Biochemist: This site on Abitram, from Dictyostelium discoideum, mixes hydrophobic side chains on β-strands with acidic and basic neighbours, so a nanobody has to cover greasy surface while accommodating both kinds of charge.

The target sequence is: MRTLIERYYSQYYFIDTTITDPNLTEDQYVNQHTNELAVIGVAPSHPVLQQEISKIEFKENAINNEVSGVRKTGGFKLQSNTILCVITCSNGKEYFLRSCIKGKLLEINKELINNPSLLKTNHATSGFLAIVEPMIKDKFMENPGLIKFEEYHKLRNIPIQKGPVFLKDNTNDED

The starting nanobody is: EVQLVESGGGLVQPGGSLRLSCAASGFTFSKYWMYWVRQAPGKGLEWVSEISPRGGHTKYPQSVYGRFTISRDNAKNTLYLQMNSLRPEDTAVYYCAKGTDFMMKSWGPADMDVRGQGTLVTVSS

This is the structural model for those sequences.
Amino acid sequence: MRTLIERYYSQYYFIDTTITDPNLTEDQYVNQHTNELAVIGVAPSHPVLQQEISKIEFKENAINNEVSGVRKTGGFKLQSNTILCVITCSNGKEYFLRSCIKGKLLEINKELINNPSLLKTNHATSGFLAIVEPMIKDKFMENPGLIKFEEYHKLRNIPIQKGPVFLKDNTNDED
Amino acid sequence: EVQLVESGGGLVQPGGSLRLSCAASGFTFSKYWMYWVRQAPGKGLEWVSEISPRGGHTKYPQSVYGRFTISRDNAKNTLYLQMNSLRPEDTAVYYCAKGTDFMMKSWGPADMDVRGQGTLVTVSS
Repeated sequence: MRTLIERYYSQYYFIDTTITDPNLTEDQYVNQHTNELAVIGVAPSHPVLQQEISKIEFKENAINNEVSGVRKTGGFKLQSNTILCVITCSNGKEYFLRSCIKGKLLEINKELINNPSLLKTNHATSGFLAIVEPMIKDKFMENPGLIKFEEYHKLRNIPIQKGPVFLKDNTNDED
Repeated sequence: EVQLVESGGGLVQPGGSLRLSCAASGFTFSKYWMYWVRQAPGKGLEWVSEISPRGGHTKYPQSVYGRFTISRDNAKNTLYLQMNSLRPEDTAVYYCAKGTDFMMKSWGPADMDVRGQGTLVTVSS
């Protein structure tokens, strides 16, 4: 049975290829919805998922994005490397998370500010980082630094996981 | 005026260690990304490390990963590079570089401001 993500999204991953370091696994997912919008979040390989998160701080322009009239130059346009937020862990480690694609920031997940644990418990769902309107929609793999779902799991040697395990309150009992 | 003064270089045998320092002045040190870069004879600048303004994030290229450690002391406005297991290929002039402020970092050297005279590291048997 396919998850909602598998049915309505094309799944990509952003890999930083600019610095070769065998322990750089700070990967992010990019899930392009059938409506062409992209949901950005933390990939399963990201070390922050094994850390105790103290706080998540978004770039101020990202927080203020909905006052977004196009009146001022530099409206909320993003490059693939634009930092959206910093995650500070209890041990003082910092992780910087990025747009991953060139486009326009539509929204951030402000719930992460008040409830950072959502990033870990629901990273592929309600713990997403941002929604971006991509500049390149039709040939999405032309966005630099992206790899497809199967290549990502091969690259990181991560078993393919179906979406969140539903709490089965007796679905099998119906039969 | 932004000033960056590197020190701690010298002659060392392969496998040896050195600790470089960079004294910073003329800006609010703790607000900026900082970098170490190096230039071997006849080559361009090579990025060898980065550190976030608060010190909680560091990155290294594969060529130095596991051997070099960047750190900063924001109370002393000083950046450090601990270099262990030095190789002849590490011979270069080492510079510290001032980056952008906290959330403005981009990729690569385009956001680096190299100002100092550098400090020479020679690794020779």

Structural biologist: All structures and changes in binding here are computed, not measured. Numbering runs sequentially along each chain, without an antibody scheme.

Biochemist: Is methionine 103 to tyrosine, in the binder's CDR3, a gain-of-affinity substitution?

Structural biologist: No, it reduces predicted affinity. Met103 lies against target Lys59, Ile83, Cys85, Val86 and Phe96, with a backbone hydrogen bond to that lysine. Tyrosine keeps Lys59 and Val86 and reaches target Glu57 and Phe58, but gives up the hydrogen bond and the other hydrophobic partners, which may explain the loss. Met103 stays.

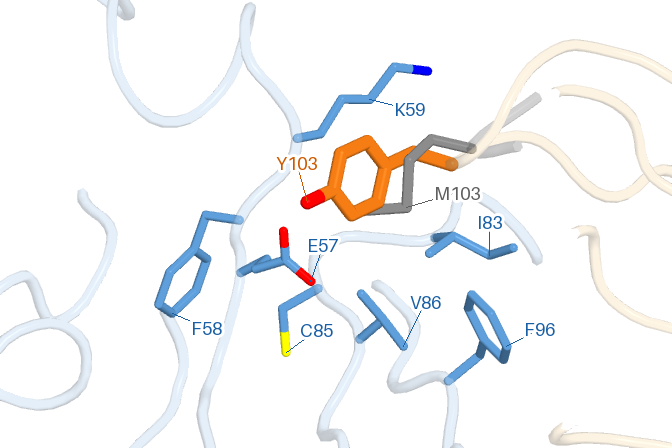
Methionine 103 to tyrosine, with the old side chain gray, the new one orange, and target residues including Phe58, Lys59 and Val86 blue. These views use one predicted model apiece and draw its polar contacts as dashes; the text counts only contacts that most of the models share.

Biochemist: Does serine 52 to glutamine, in CDR2, weaken or strengthen the association?

Structural biologist: It is predicted to weaken it greatly. Ser52 hydrogen-bonds to target Glu94 and sits against target Phe96. With glutamine, no reliable binding arrangement emerges, perhaps because the longer side chain lacks room.

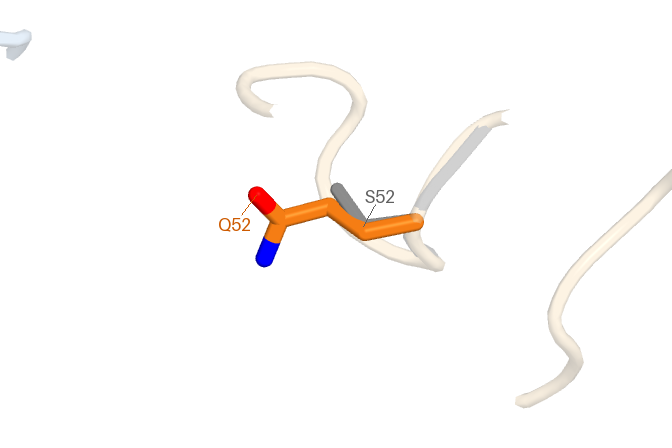
Serine 52 to glutamine, with the previous binder superimposed on the new pose.

Biochemist: What does tryptophan 107 to tyrosine, in CDR3, do to binding?

Structural biologist: Decline, in the model. Trp107 spans target Phe14, Asp16, Asn81 and Arg98. Tyrosine keeps the last two and adds a backbone hydrogen bond to Asn81, but leaves Phe14 and Asp16, while binder Phe102 loses target Val86. Either loss could contribute, and the starting sequence remains the working design.

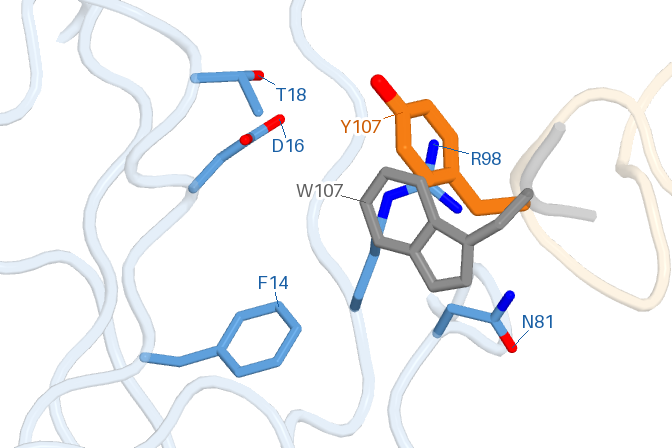
Tryptophan 107 to tyrosine beside target Phe14, Asp16, Asn81 and Arg98.

Biochemist: Does methionine 103 to tryptophan gain affinity?

Structural biologist: Yes, predicted affinity improves. Tryptophan retains target Lys59, Ile83, Cys85 and Val86, trades Phe96 for Phe58, and forms a main-chain hydrogen bond with Ile83. Nearby, binder Lys105 gains a salt bridge to target Asp16 and a main-chain bond to target Asn81. The broad indole seems to cover this largely hydrophobic patch better than methionine or tyrosine. Trp103 joins the working design.

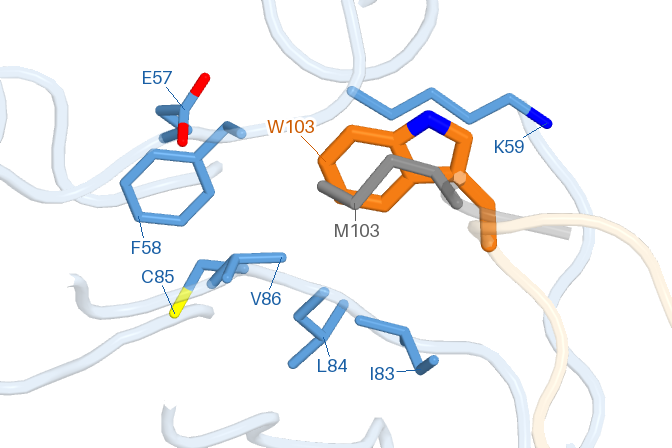
Methionine 103 to tryptophan among target Phe58, Lys59, Ile83, Cys85 and Val86.

Biochemist: Does serine 52 to leucine strengthen or weaken the association?

Structural biologist: It weakens the modelled association severely, and the binder cannot be placed with confidence. Leucine has no hydroxyl to offer target Glu94, and its branched bulk probably fits poorly where serine meets target Phe96.

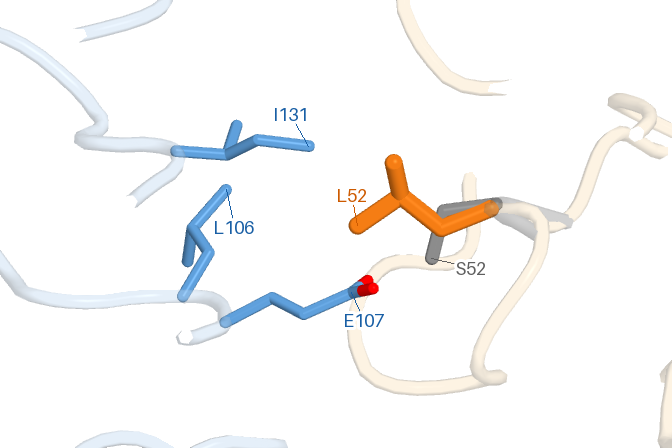
Serine 52 to leucine, with the previous binder overlaid on the new pose and target Leu106, Glu107 and Ile131 drawn.

Biochemist: What is your a verdict on serine 52 to methionine?

Structural biologist: Decline, and the predicted drop is large. Again there is no trustworthy pose to interpret. Even a flexible, unbranched chain fails to replace serine, suggesting that small size, the bond to target Glu94, or both matter here.

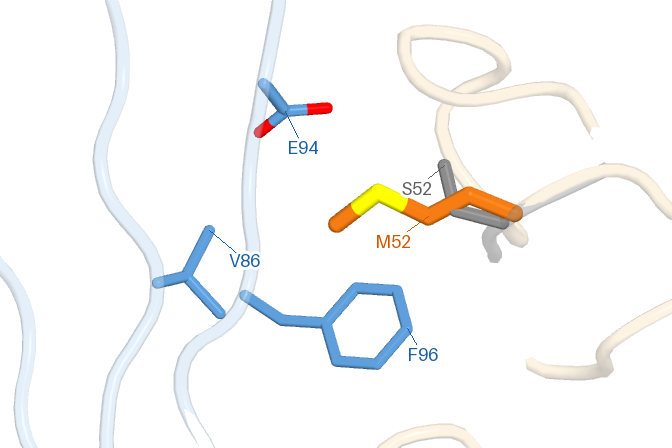
Serine 52 to methionine with target Val86, Glu94 and Phe96.

Biochemist: Is lysine 105 to histidine, in CDR3, a gain-of-affinity substitution?

Structural biologist: Yes, computed affinity improves. Lys105 pairs with target Asp16 and bonds to target Asn81, but also sits near the positive charge of target Arg98. Histidine, likely neutral, gives up those bonds and hydrogen-bonds to Arg98 instead. Binder Trp107 regains contact with Asp16 and Arg98, although Trp103 loses its main-chain bond. Relief of repulsion plausibly outweighs the lost salt bridge. His105 is carried forward.

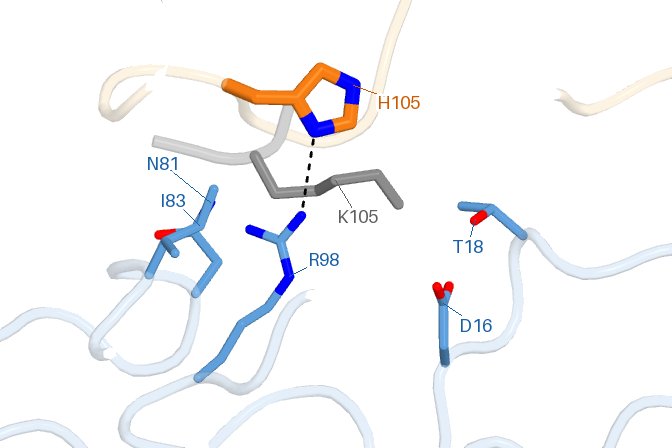
Lysine 105 to histidine near target Asp16, Asn81, Ile83 and Arg98.

Biochemist: Take serine 52 to histidine, glycine 56 to histidine and tryptophan 107 to tyrosine together. Is the association weaker or stronger?

Structural biologist: Far weaker, by prediction, with no dependable pose. The substitutions touch both CDR2, where Ser52 and Gly56 hydrogen-bond to target Glu94, and CDR3. Replacing Ser52 is a reasonable suspect given the earlier designs, but this one cannot separate the three. None is kept.

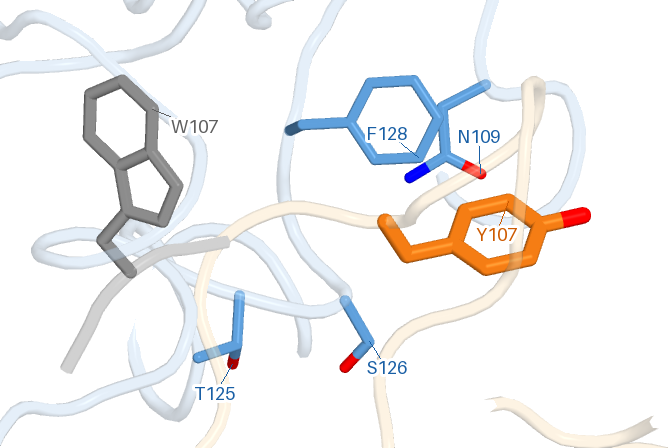
Tryptophan 107 to tyrosine, with the previous binder overlaid on the new pose and target Asn109, Thr125, Ser126 and Phe128 drawn.

Biochemist: How would you sum up glycine 56 to histidine, methionine 104 to glutamate and serine 106 to asparagine?

Structural biologist: A predicted decline. His56 keeps the main-chain bond with target Glu94 and rests on target Gly92 and Lys93. In CDR3, two marginal contacts become closer: Glu104 forms a salt bridge with target Lys59, and Asn106 leans on target Asn81. However, binder Ser52 loses its hydrogen bond to Glu94. That may outweigh the additions, though no single substitution can be blamed. The working design stands.

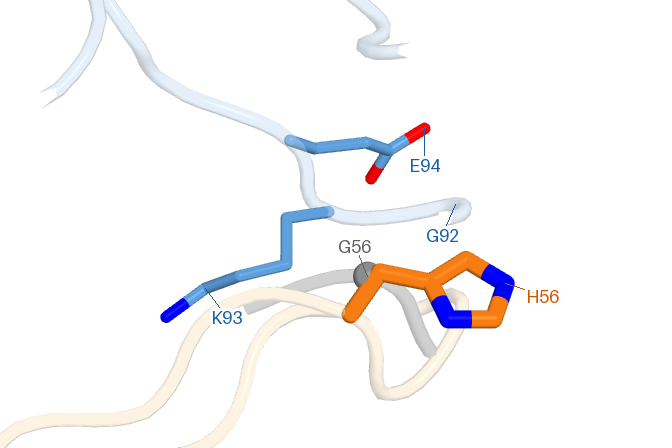
Glycine 56 to histidine beside target Gly92, Lys93 and Glu94.

Biochemist: Is affinity gained by combining tryptophan 103 to glutamine, histidine 105 to methionine and serine 106 to glutamine?

Structural biologist: No, predicted affinity falls sharply, and the binder shifts. Gln103 contacts target Lys59 and Glu60 but abandons the indole's partners Phe58, Ile83 and Cys85. Met105 lies by target Thr82 and Ile83, without histidine's bonds to Arg98. Gln106 hydrogen-bonds to target Asn81, while binder Phe102 leaves target Val86 and Phe96. Lost hydrophobic coverage is a likely cost of the combination, which is dropped.

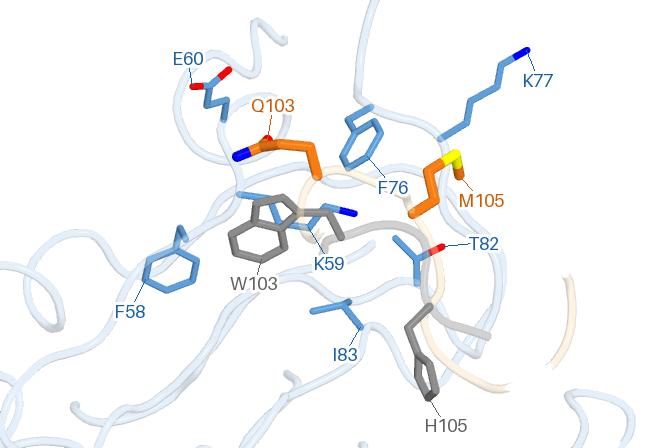
Tryptophan 103 to glutamine and histidine 105 to methionine, with target Phe58, Lys59, Glu60, Thr82 and Ile83.

Biochemist: Do histidine 57 to tyrosine, methionine 104 to glutamate and serine 106 to glutamine weaken or strengthen the association?

Structural biologist: They are predicted to strengthen it. In CDR2, Tyr57 keeps histidine's contact with target Phe96 and extends to target Glu94 and Glu26, hydrogen-bonding to the latter. A phenol suits such mixed aromatic and acidic surroundings. Glu104 pairs with target Lys59, whereas Gln106 only grazes target Asn81 and Arg98. The gain belongs to the set, and all three enter the working design.

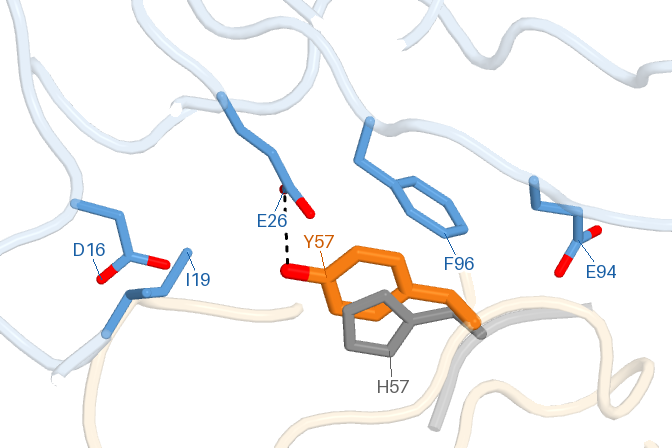
Histidine 57 to tyrosine with target Glu26, Glu94 and Phe96.

Biochemist: Describe the consequence of glycine 56 to asparagine.

Structural biologist: Decline, as computed. Asn56 preserves the main-chain bond to target Glu94 and touches target Gly92, but binder Ser52 loses its bond to Glu94, and binder Arg54 no longer packs against that glutamate. The Ser52 bond also disappears in the His56 design that retains serine, so a side chain here may disturb the loop. Gly56 stays.

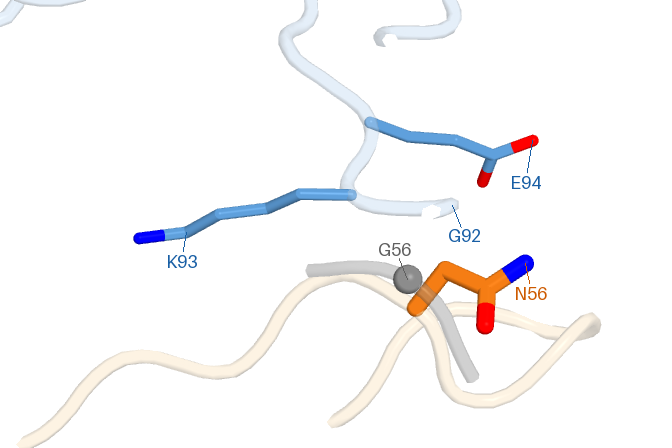
Glycine 56 to asparagine beside target Gly92, Lys93 and Glu94.

Biochemist: Is glutamate 104 to glutamine a gain-of-affinity substitution?

Structural biologist: No, predicted affinity is essentially unchanged. The salt bridge with target Lys59 gives way to a glancing contact, so it apparently contributes little, perhaps because water competes for both charges. The working design keeps Glu104.

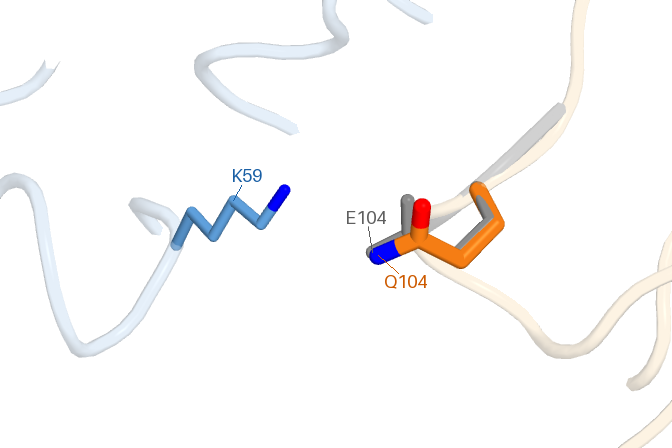
Glutamate 104 to glutamine next to target Lys59.

Biochemist: Does tryptophan 107 to threonine weaken or strengthen the association?

Structural biologist: Neither, in the prediction. The indole contacts target Phe14, Ile15, Asp16, Asn81 and Arg98, with a hydrogen bond to Asp16. Threonine touches only target Thr18, while binder Trp103 picks up target Glu57 and Val86. That might compensate, but the contacts don't really explain why threonine is tolerated here when tyrosine is costly in the starting sequence. Trp107 stays.

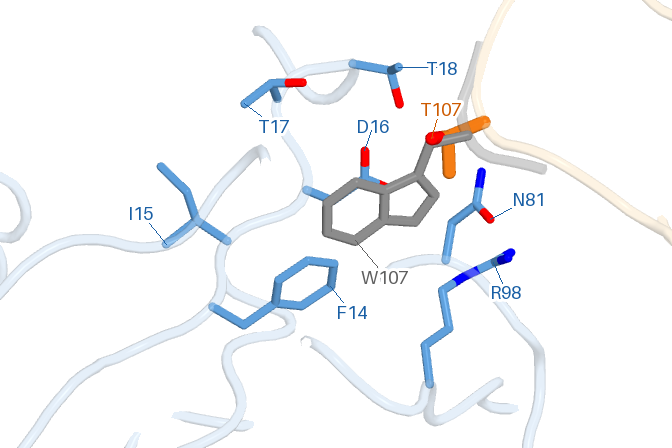
Tryptophan 107 to threonine with target Phe14, Asp16, Thr18, Asn81 and Arg98.

Biochemist: Which design comes out best overall?

Structural biologist: The one carrying Tyr57, Trp103, Glu104, His105 and Gln106. It is predicted to bind far better than the start, with a confidently modelled interface.

Its sequence is: EVQLVESGGGLVQPGGSLRLSCAASGFTFSKYWMYWVRQAPGKGLEWVSEISPRGGYTKYPQSVYGRFTISRDNAKNTLYLQMNSLRPEDTAVYYCAKGTDFWEHQWGPADMDVRGQGTLVTVSS

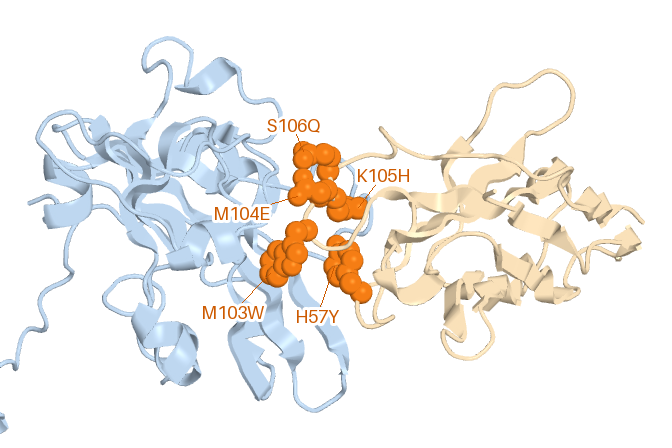
The whole final complex, with the target pale blue, the binder pale orange, and side chains that differ from the start as orange spheres.

Biochemist: So what does this target want from a binder?

Structural biologist: In CDR2, the predictions favor small residues, Ser52 and Gly56, hydrogen-bonded to target Glu94. In CDR3, they favor tryptophan at 103 over target Phe58, Ile83 and Cys85, and histidine at 105 as a hydrogen-bonding partner for target Arg98. Tyr57 looks well suited to target Glu26 and Phe96, though its effect is never isolated.

Binder Trp33 and Phe102 also cover Phe96, while binder Arg54 and Lys59 pair with target carboxylates, but these positions go unvaried. There is latitude at 104, where the charge seems dispensable, and at 107, which accepts threonine. The predictions argue against larger residues at 52 or 56, tyrosine at 103 or 107, and a positive charge at 105 beside the target's arginine.